# Pairing a minibinder with a strand of GTP cyclohydrolase

This site on GTP cyclohydrolase from Lacticaseibacillus sharpeae combines an exposed β-strand, aromatic side chains and nearby acidic residues. A binder must satisfy the strand's backbone hydrogen bonds while fitting around that mixed chemistry.

Target sequence: MKEAGLMFSANKNRYATFGVLTRTSGPIVDAIWAIIDQNLQGVFPLQNLLKFSLKNKDGQLQVVFSEKDLDGGLAVDLNFDYSTDFPDAVFAYDDGNVQTVLLESEMD

Starting 71-residue minibinder: MSKLQRLVVEVLRDRYGMDAEPVDPDDRDEYVATDEDGDEWDIRVKYRGKDPEKATPEDVENATMYVRRRQ

Structure prediction before any mutation:
């Protein structure tokens, strides 16, 4: 099947860590998944680890997608106030079975 | 429940307002929980200590907890 082996298929179980949720929010995590499903899938050759940098754009949250060895990316302006509590980035990881949004410090 | 499981359930209740139980008394990694709104959650815990029977509250604070809301 042509879709076998694709990363971040929406039919897998998706988790977030409490580390991400306490520093960001459920709605922000939902927005990260929506970016993957609506803006990245079929557009970029997604690997198993995606980086989402959280930027302050005039007091509003901007999410900047990147991944290793990818020339280019995507910036998405979201309708959330920026907070200094936000980490510099969150990561989405697909282990082939489940998918997780987590902090850099939680990757081991 | 093991010591680790008891500490995890306590943290989920006290910090996150969740009423949790282990999925399997022999599986220390997986829990199901109900939050204050009645929503159900799947929870997985990555414990970084050496011996779950010697777990401390600080060990649970340093563990990673992964959560997924059930439908």
């Amino acid at each position: 099947m042509k879709e076998a082996g694709l990363m971040f298929s929406a039919n897998k179980n998706r988790y977030a860590t409490f580390g991400v949720l306490t520093r960001t929010s459920g709605p922000i995590v939902d927005a990260i998944w929506a970016i993957i499903d609506q803006n990245l899938q079929g557009v970029f050759p997604l690997q198993n680890l995606l980086k989402f940098s959280l930027k302050n754009k005039d007091g509003q949250l901007q999410v900047v997608f990147s991944e290793k060895d990818l020339d280019g990316g995507l910036a998405v302006d979201l309708n959330f106030d920026y907070s200094t509590d936000f980490p510099d980035a969150v990561f989405a990881y697909d282990d082939g079975n489940v998918q997780t949004v987590l902090l850099e410090s939680e990757m081991d | 429940m093991s010591k680790l499981q008891r500490l995890v359930v306590e943290v989920l209740r006290d910090r996150y307002g969740m009423d949790a139980e282990p999925v399997d008394p022999d599986d220390r990694d997986e829990y199901v929980a109900t939050d204050e709104d009645g929503d159900e959650w799947d929870i997985r815990v990555k414990y970084r200590g050496k011996d779950p029977e010697k777990a401390t509250p600080e060990d649970v604070e340093n563990a990673t907890m992964y959560v997924r809301r059930r439908q």

All structures here are models, and their effects on binding are computed rather than measured.

The starting design is the current lead. On its fourth strand, M65 and V67 form backbone hydrogen bonds with target F18 and A16, respectively. Binder L12, Y16 and M18 also gather around target F18.

## V67->Y

Q: What does tyrosine do on the fourth strand?

A: V67->Y ranks far lower. Valine pairs with target A16 and rests against target F18, while the mutant has no reliable pose. The ring is probably too bulky here.

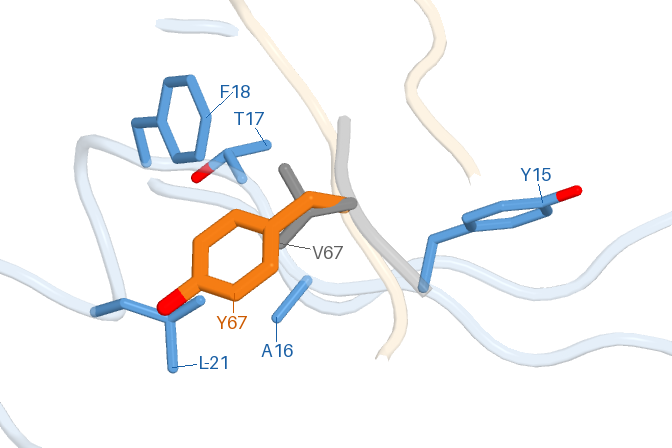
V67->Y near target A16 and F18, with the old side chain gray, the new one orange and target residues blue. Throughout, dashed lines are the polar contacts of just the one model drawn; the description keeps to bonds found in a majority of the models.

## Y66->M/R68->Y

Q: How do methionine and tyrosine fare along that strand?

A: Y66->M/R68->Y is predicted to weaken binding greatly. M66 keeps target Y15 and T100 but loses T17. Y68 gives up arginine's hydrogen bond to target N13 and its contact with R14. Either loss could matter.

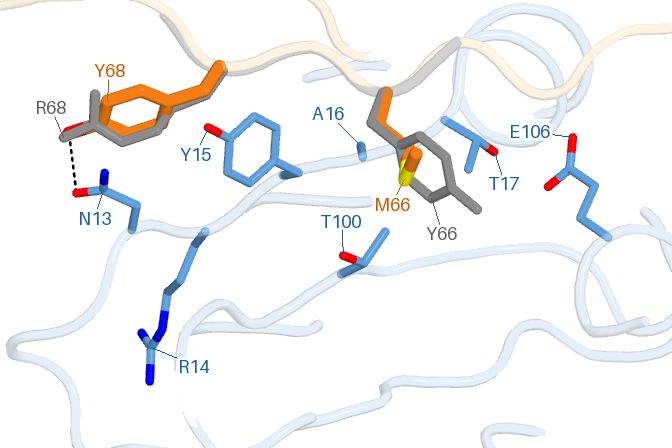
Y66->M/R68->Y beside target N13, R14, Y15, T17 and T100.

## M65->I/R68->A

Q: What about a branched residue at 65 and a small one at 68?

A: M65->I/R68->A underperforms badly in silico. No dependable pose emerges. M65 normally lies against target F18, and alanine cannot supply R68's hydrogen bond to target N13, so both mutations are suspects.

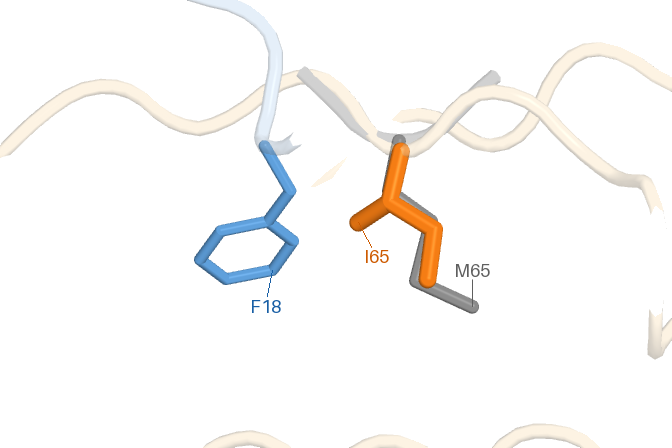
M65->I beside target F18.

## T64->I

Q: Does isoleucine suit position 64 of the fourth strand?

A: T64->I is expected to be a much weaker binder. Threonine sits against target T17 and E106, whereas the mutant cannot be placed with confidence. The longer side chain may crowd this spot.

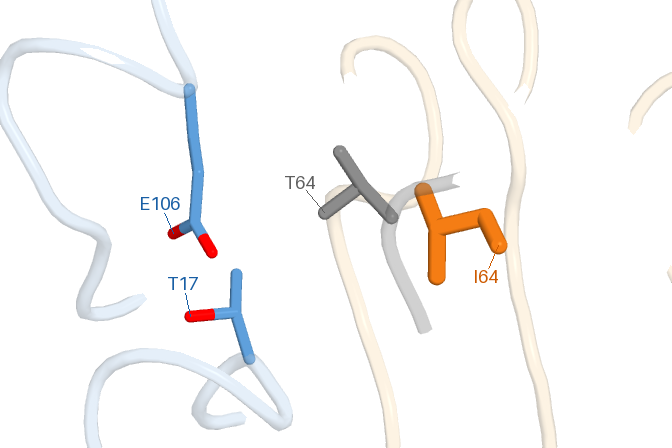
T64->I near target T17 and E106.

## D42->V/T64->I

Q: What if valine on the third strand accompanies that isoleucine?

A: D42->V/T64->I also ranks far lower. The pose is again uncertain. D42 only grazes target Y15 in the current lead, and isoleucine alone could account for the drop.

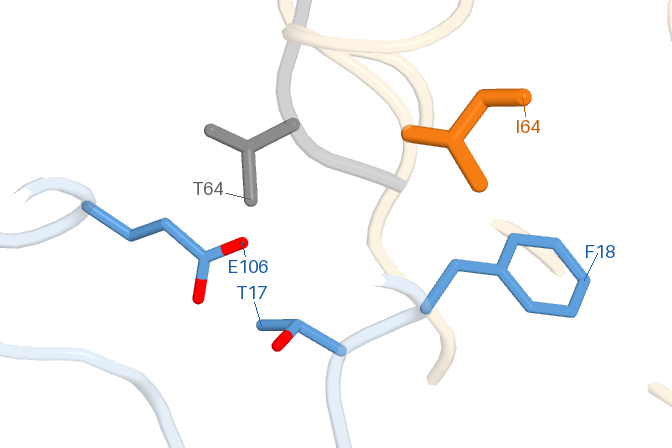
T64->I, laid onto the earlier design's pose, near target T17, F18 and E106.

## R44->E/R68->E

Q: What follows from reversing charges on the third and fourth strands?

A: R44->E/R68->E is predicted to be strongly deleterious. Both arginines contact target Y15, and the glutamate design finds no convincing pose. Shorter, negative side chains may suit this acidic target poorly.

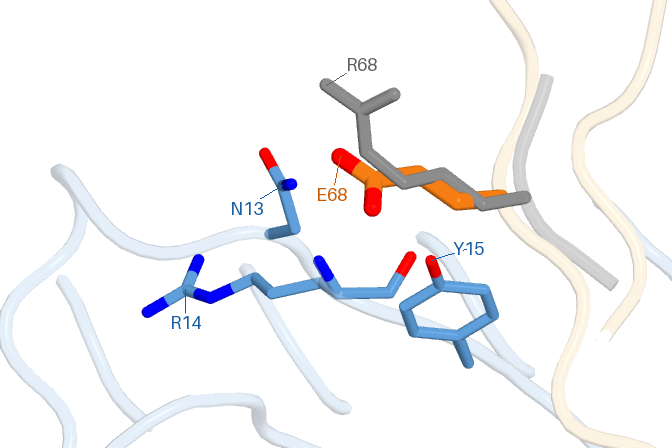
R68->E, laid onto the earlier design's pose, near target N13, R14 and Y15.

## R68->F

Q: Can an aromatic ring stand in for arginine?

A: R68->F ranks far below the current lead. Its placement is unreliable. This single mutation suggests that arginine's reach along target N13, R14 and Y15, or its hydrogen bond to N13, matters.

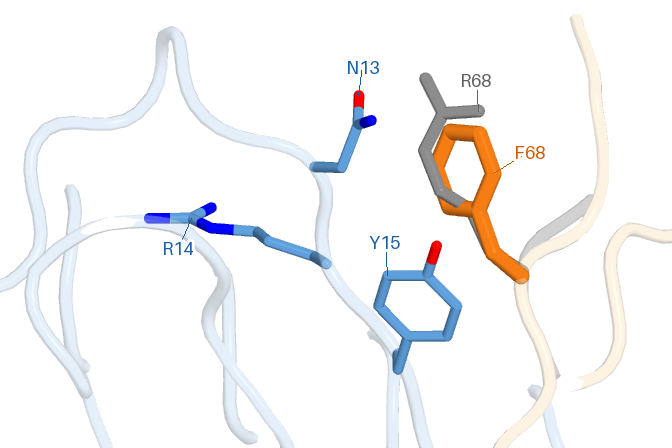
R68->F beside target N13, R14 and Y15.

## E36->R

Q: What does a charge reversal in a binder loop do?

A: E36->R outperforms the current lead in silico and replaces it. Neither residue steadily touches the target, so contacts do not explain the gain. A less negative binder might suit an acidic partner.

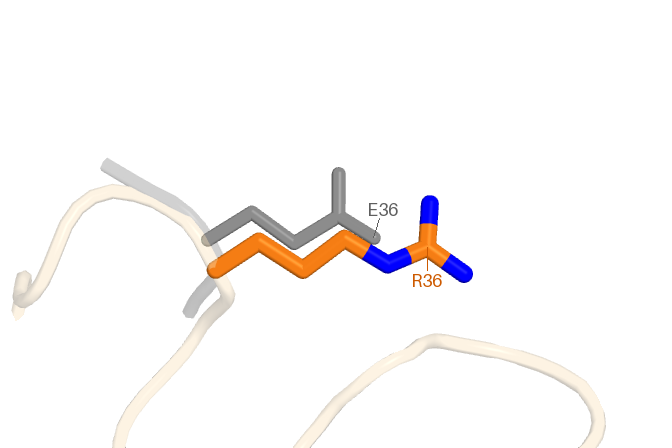
E36->R, with no target residue close enough to draw.

## E21->R/Y66->A

Q: How does arginine on the first strand combine with alanine on the fourth?

A: E21->R/Y66->A is predicted to strengthen binding greatly and becomes the current lead. Position 21 has no steady contact before or after. A66 keeps target Y15 and T17 but releases T100.

Elsewhere, binder R44 gains target V98, while binder R48 meets target D108 and hydrogen-bonds to the backbone of E106. Removing the ring may let the binder settle closer, though the charge change could share the credit.

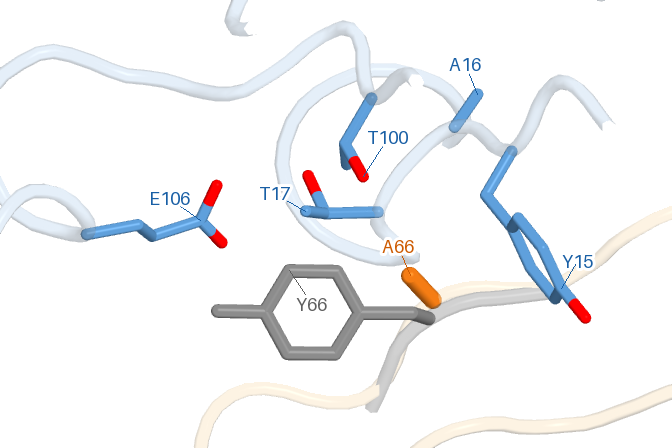
Y66->A near target Y15, T17 and T100.

## D42->N/A66->Q

Q: What do amides bring to these two strand positions?

A: D42->N/A66->Q ranks far lower. Q66 adds a hydrogen bond to target T100, but position 42 loosens against target Y15 and binder R48 loses its packing against target D108. The longer residue may disturb the fit.

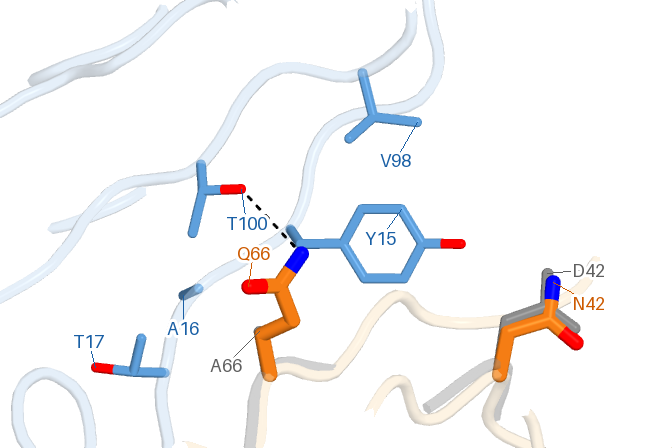
D42->N/A66->Q near target Y15, T17 and T100.

## D42->A/K46->Q

Q: What happens when the third strand sheds two charges?

A: D42->A/K46->Q is predicted to be neutral, and the current lead stays. Alanine contacts target Y15 as aspartate does. Q46 brushes target E106 and D108, where lysine only brushes D108. Neither charge looks essential.

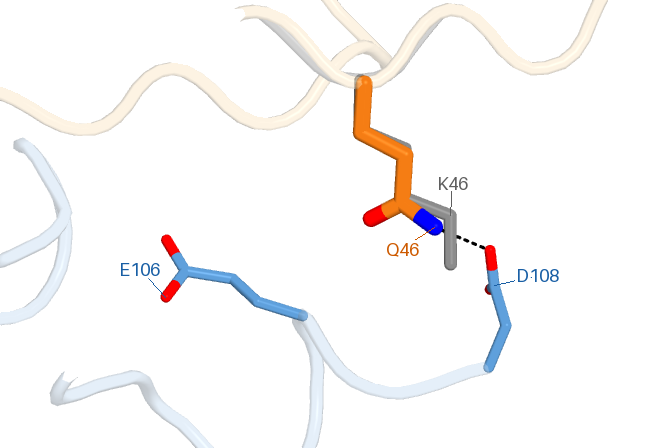
K46->Q near target E106 and D108.

## Y16->T/R48->Y

Q: How do threonine in the helix and tyrosine in a loop compare?

A: Y16->T/R48->Y underperforms in silico. Y48 keeps the hydrogen bond to target E106's backbone but cannot form arginine's salt bridge with D108. T16 still touches target F18, although binder M18 no longer does. Both sites may contribute.

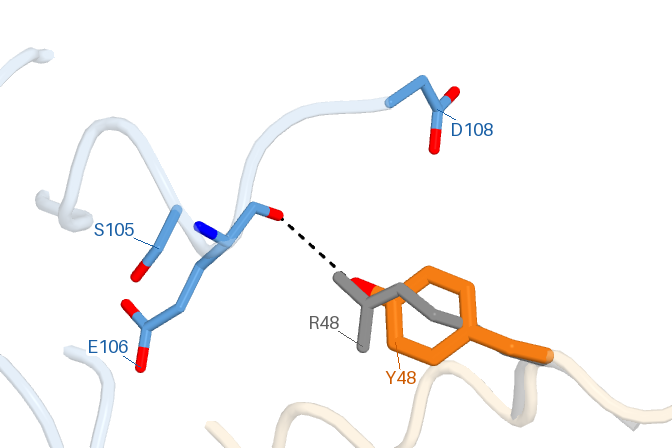
R48->Y beside target S105, E106 and D108.

## A66->G/V67->I

Q: What if one strand residue shrinks and its neighbor grows?

A: A66->G/V67->I is expected to bind much more weakly. Glycine only skims target Y15 and T17, and generally favors strands poorly. I67 keeps valine's contacts and adds target L21, but binder R48 stops packing against target D108. Losing alanine's methyl is one plausible cause.

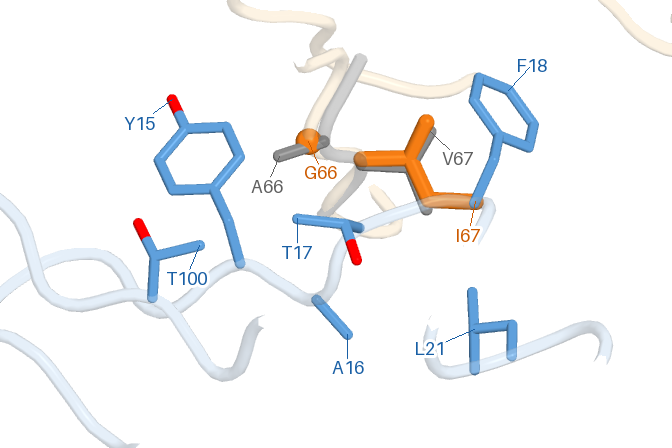
A66->G/V67->I near target Y15, T17, F18 and L21.

## R48->N/A66->K

Q: How does the design respond to asparagine at 48 and lysine at 66?

A: R48->N/A66->K is predicted to be highly deleterious. N48 loses the salt bridge to target D108 and the hydrogen bond to E106. K66 hydrogen-bonds to target T100, and binder R44 trades target V98 for a hydrogen bond to Y15. These additions apparently cannot compensate.

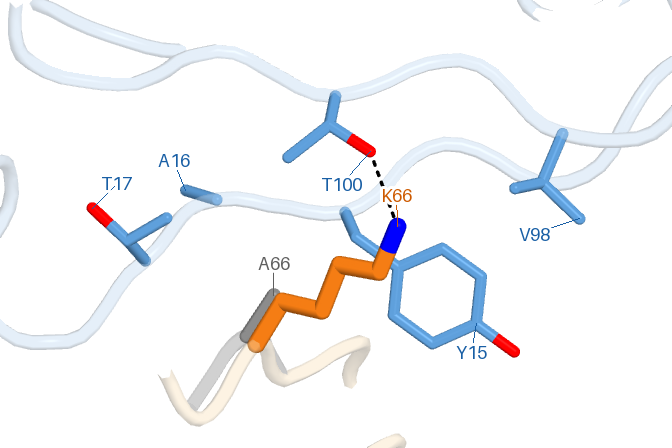
A66->K near target Y15, T17, V98 and T100.

## V11->H/T64->V

Q: What about histidine in the helix and valine on the fourth strand?

A: V11->H/T64->V ranks higher and becomes the current lead. Neither residue at 11 steadily contacts the target. V64 keeps target T17 and E106, while binder R48 shifts its hydrogen bond from the backbone of target E106 to that of S105. Valine is threonine-sized and may fit where isoleucine does not, though its contribution is not isolated.

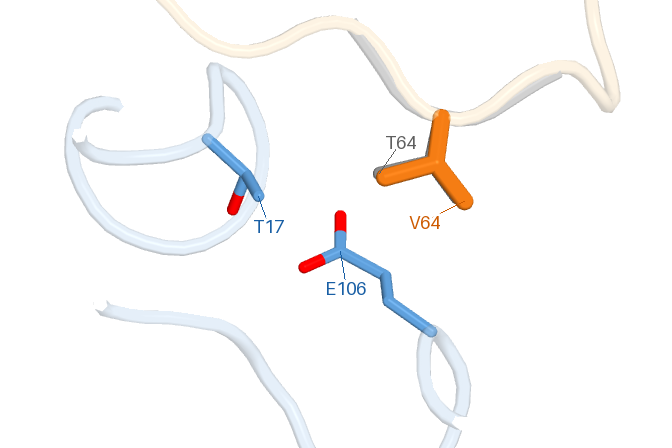
T64->V beside target T17 and E106.

## Y16->N/A66->L

Q: How do a polar helix residue and a strand leucine fare together?

A: Y16->N/A66->L underperforms by a wide margin in silico. N16 still touches target F18, while L66 swaps target T17 for T100. Binder D42 leaves target Y15, and R48 loses its bonds to target S105 and D108. Bulk at 66 may again displace the binder.

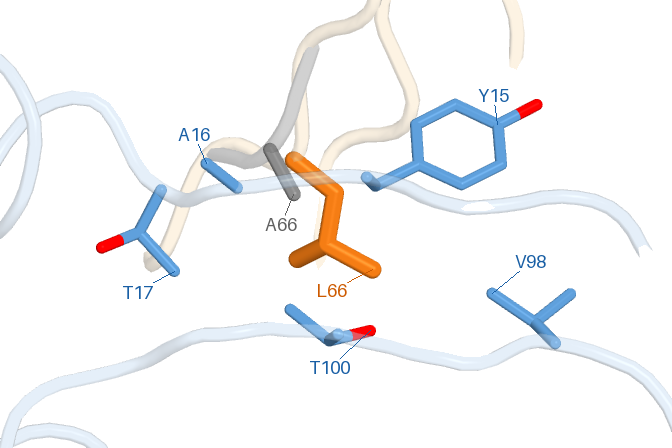
A66->L near target Y15, T17 and T100.

## R48->N/R68->N

Q: Can asparagine replace the arginines at 48 and 68?

A: R48->N/R68->N is predicted to weaken binding sharply. N48 loses target S105 and D108. N68 retains target R14 and Y15 but loses N13. Asparagine is probably too short for these polar contacts.

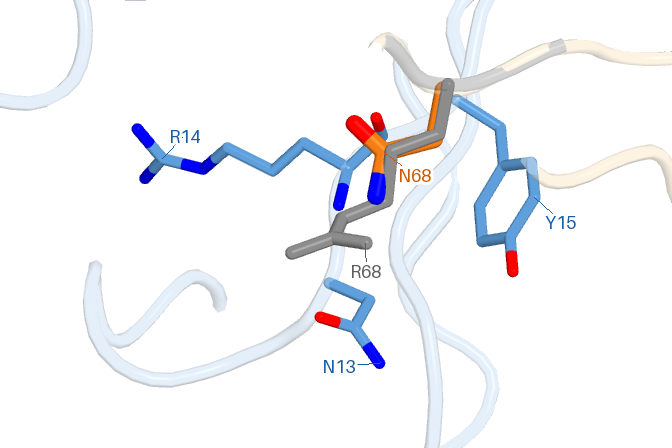
R68->N beside target N13, R14 and Y15.

## The overall best design

The best design carries V11->H/E21->R/E36->R/T64->V/Y66->A. It ranks far above the start, with a confidently modelled interface.

Final sequence: MSKLQRLVVEHLRDRYGMDARPVDPDDRDEYVATDRDGDEWDIRVKYRGKDPEKATPEDVENAVMAVRRRQ

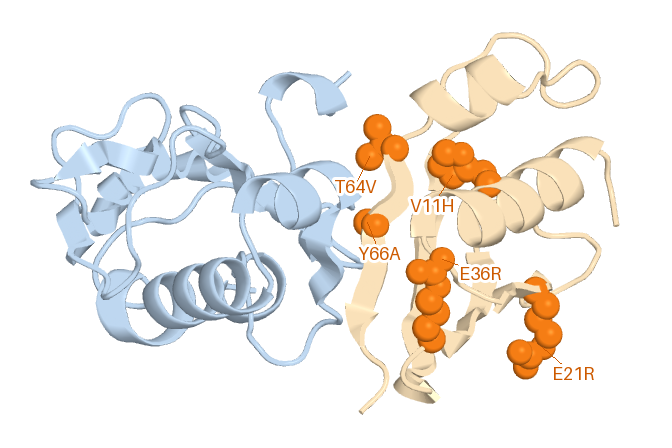
The final complex, with the target pale blue, the binder pale orange and side chains that differ from the start as orange spheres.

## What this target wants

The predictions favor a binder strand paired with target A16 and F18 through M65 and V67, with binder L12, Y16 and M18 surrounding the F18 ring. Beside that pairing, they favor compact side chains: valine or threonine at 64, alanine at 66 and valine at 67.

They also favor long, positive side chains on the flanks: R68 for target N13, R44 for target Y15 and V98, and R48 for target D108 and the nearby backbone. Binder positions 42 and 46 look more forgiving, and swapping distant glutamates for arginine may help.

The models argue against isoleucine at 64, tyrosine at 67 and replacing R68. Designs with glycine or long side chains at 66, or without R48, also rank lower, although that evidence comes from paired mutations.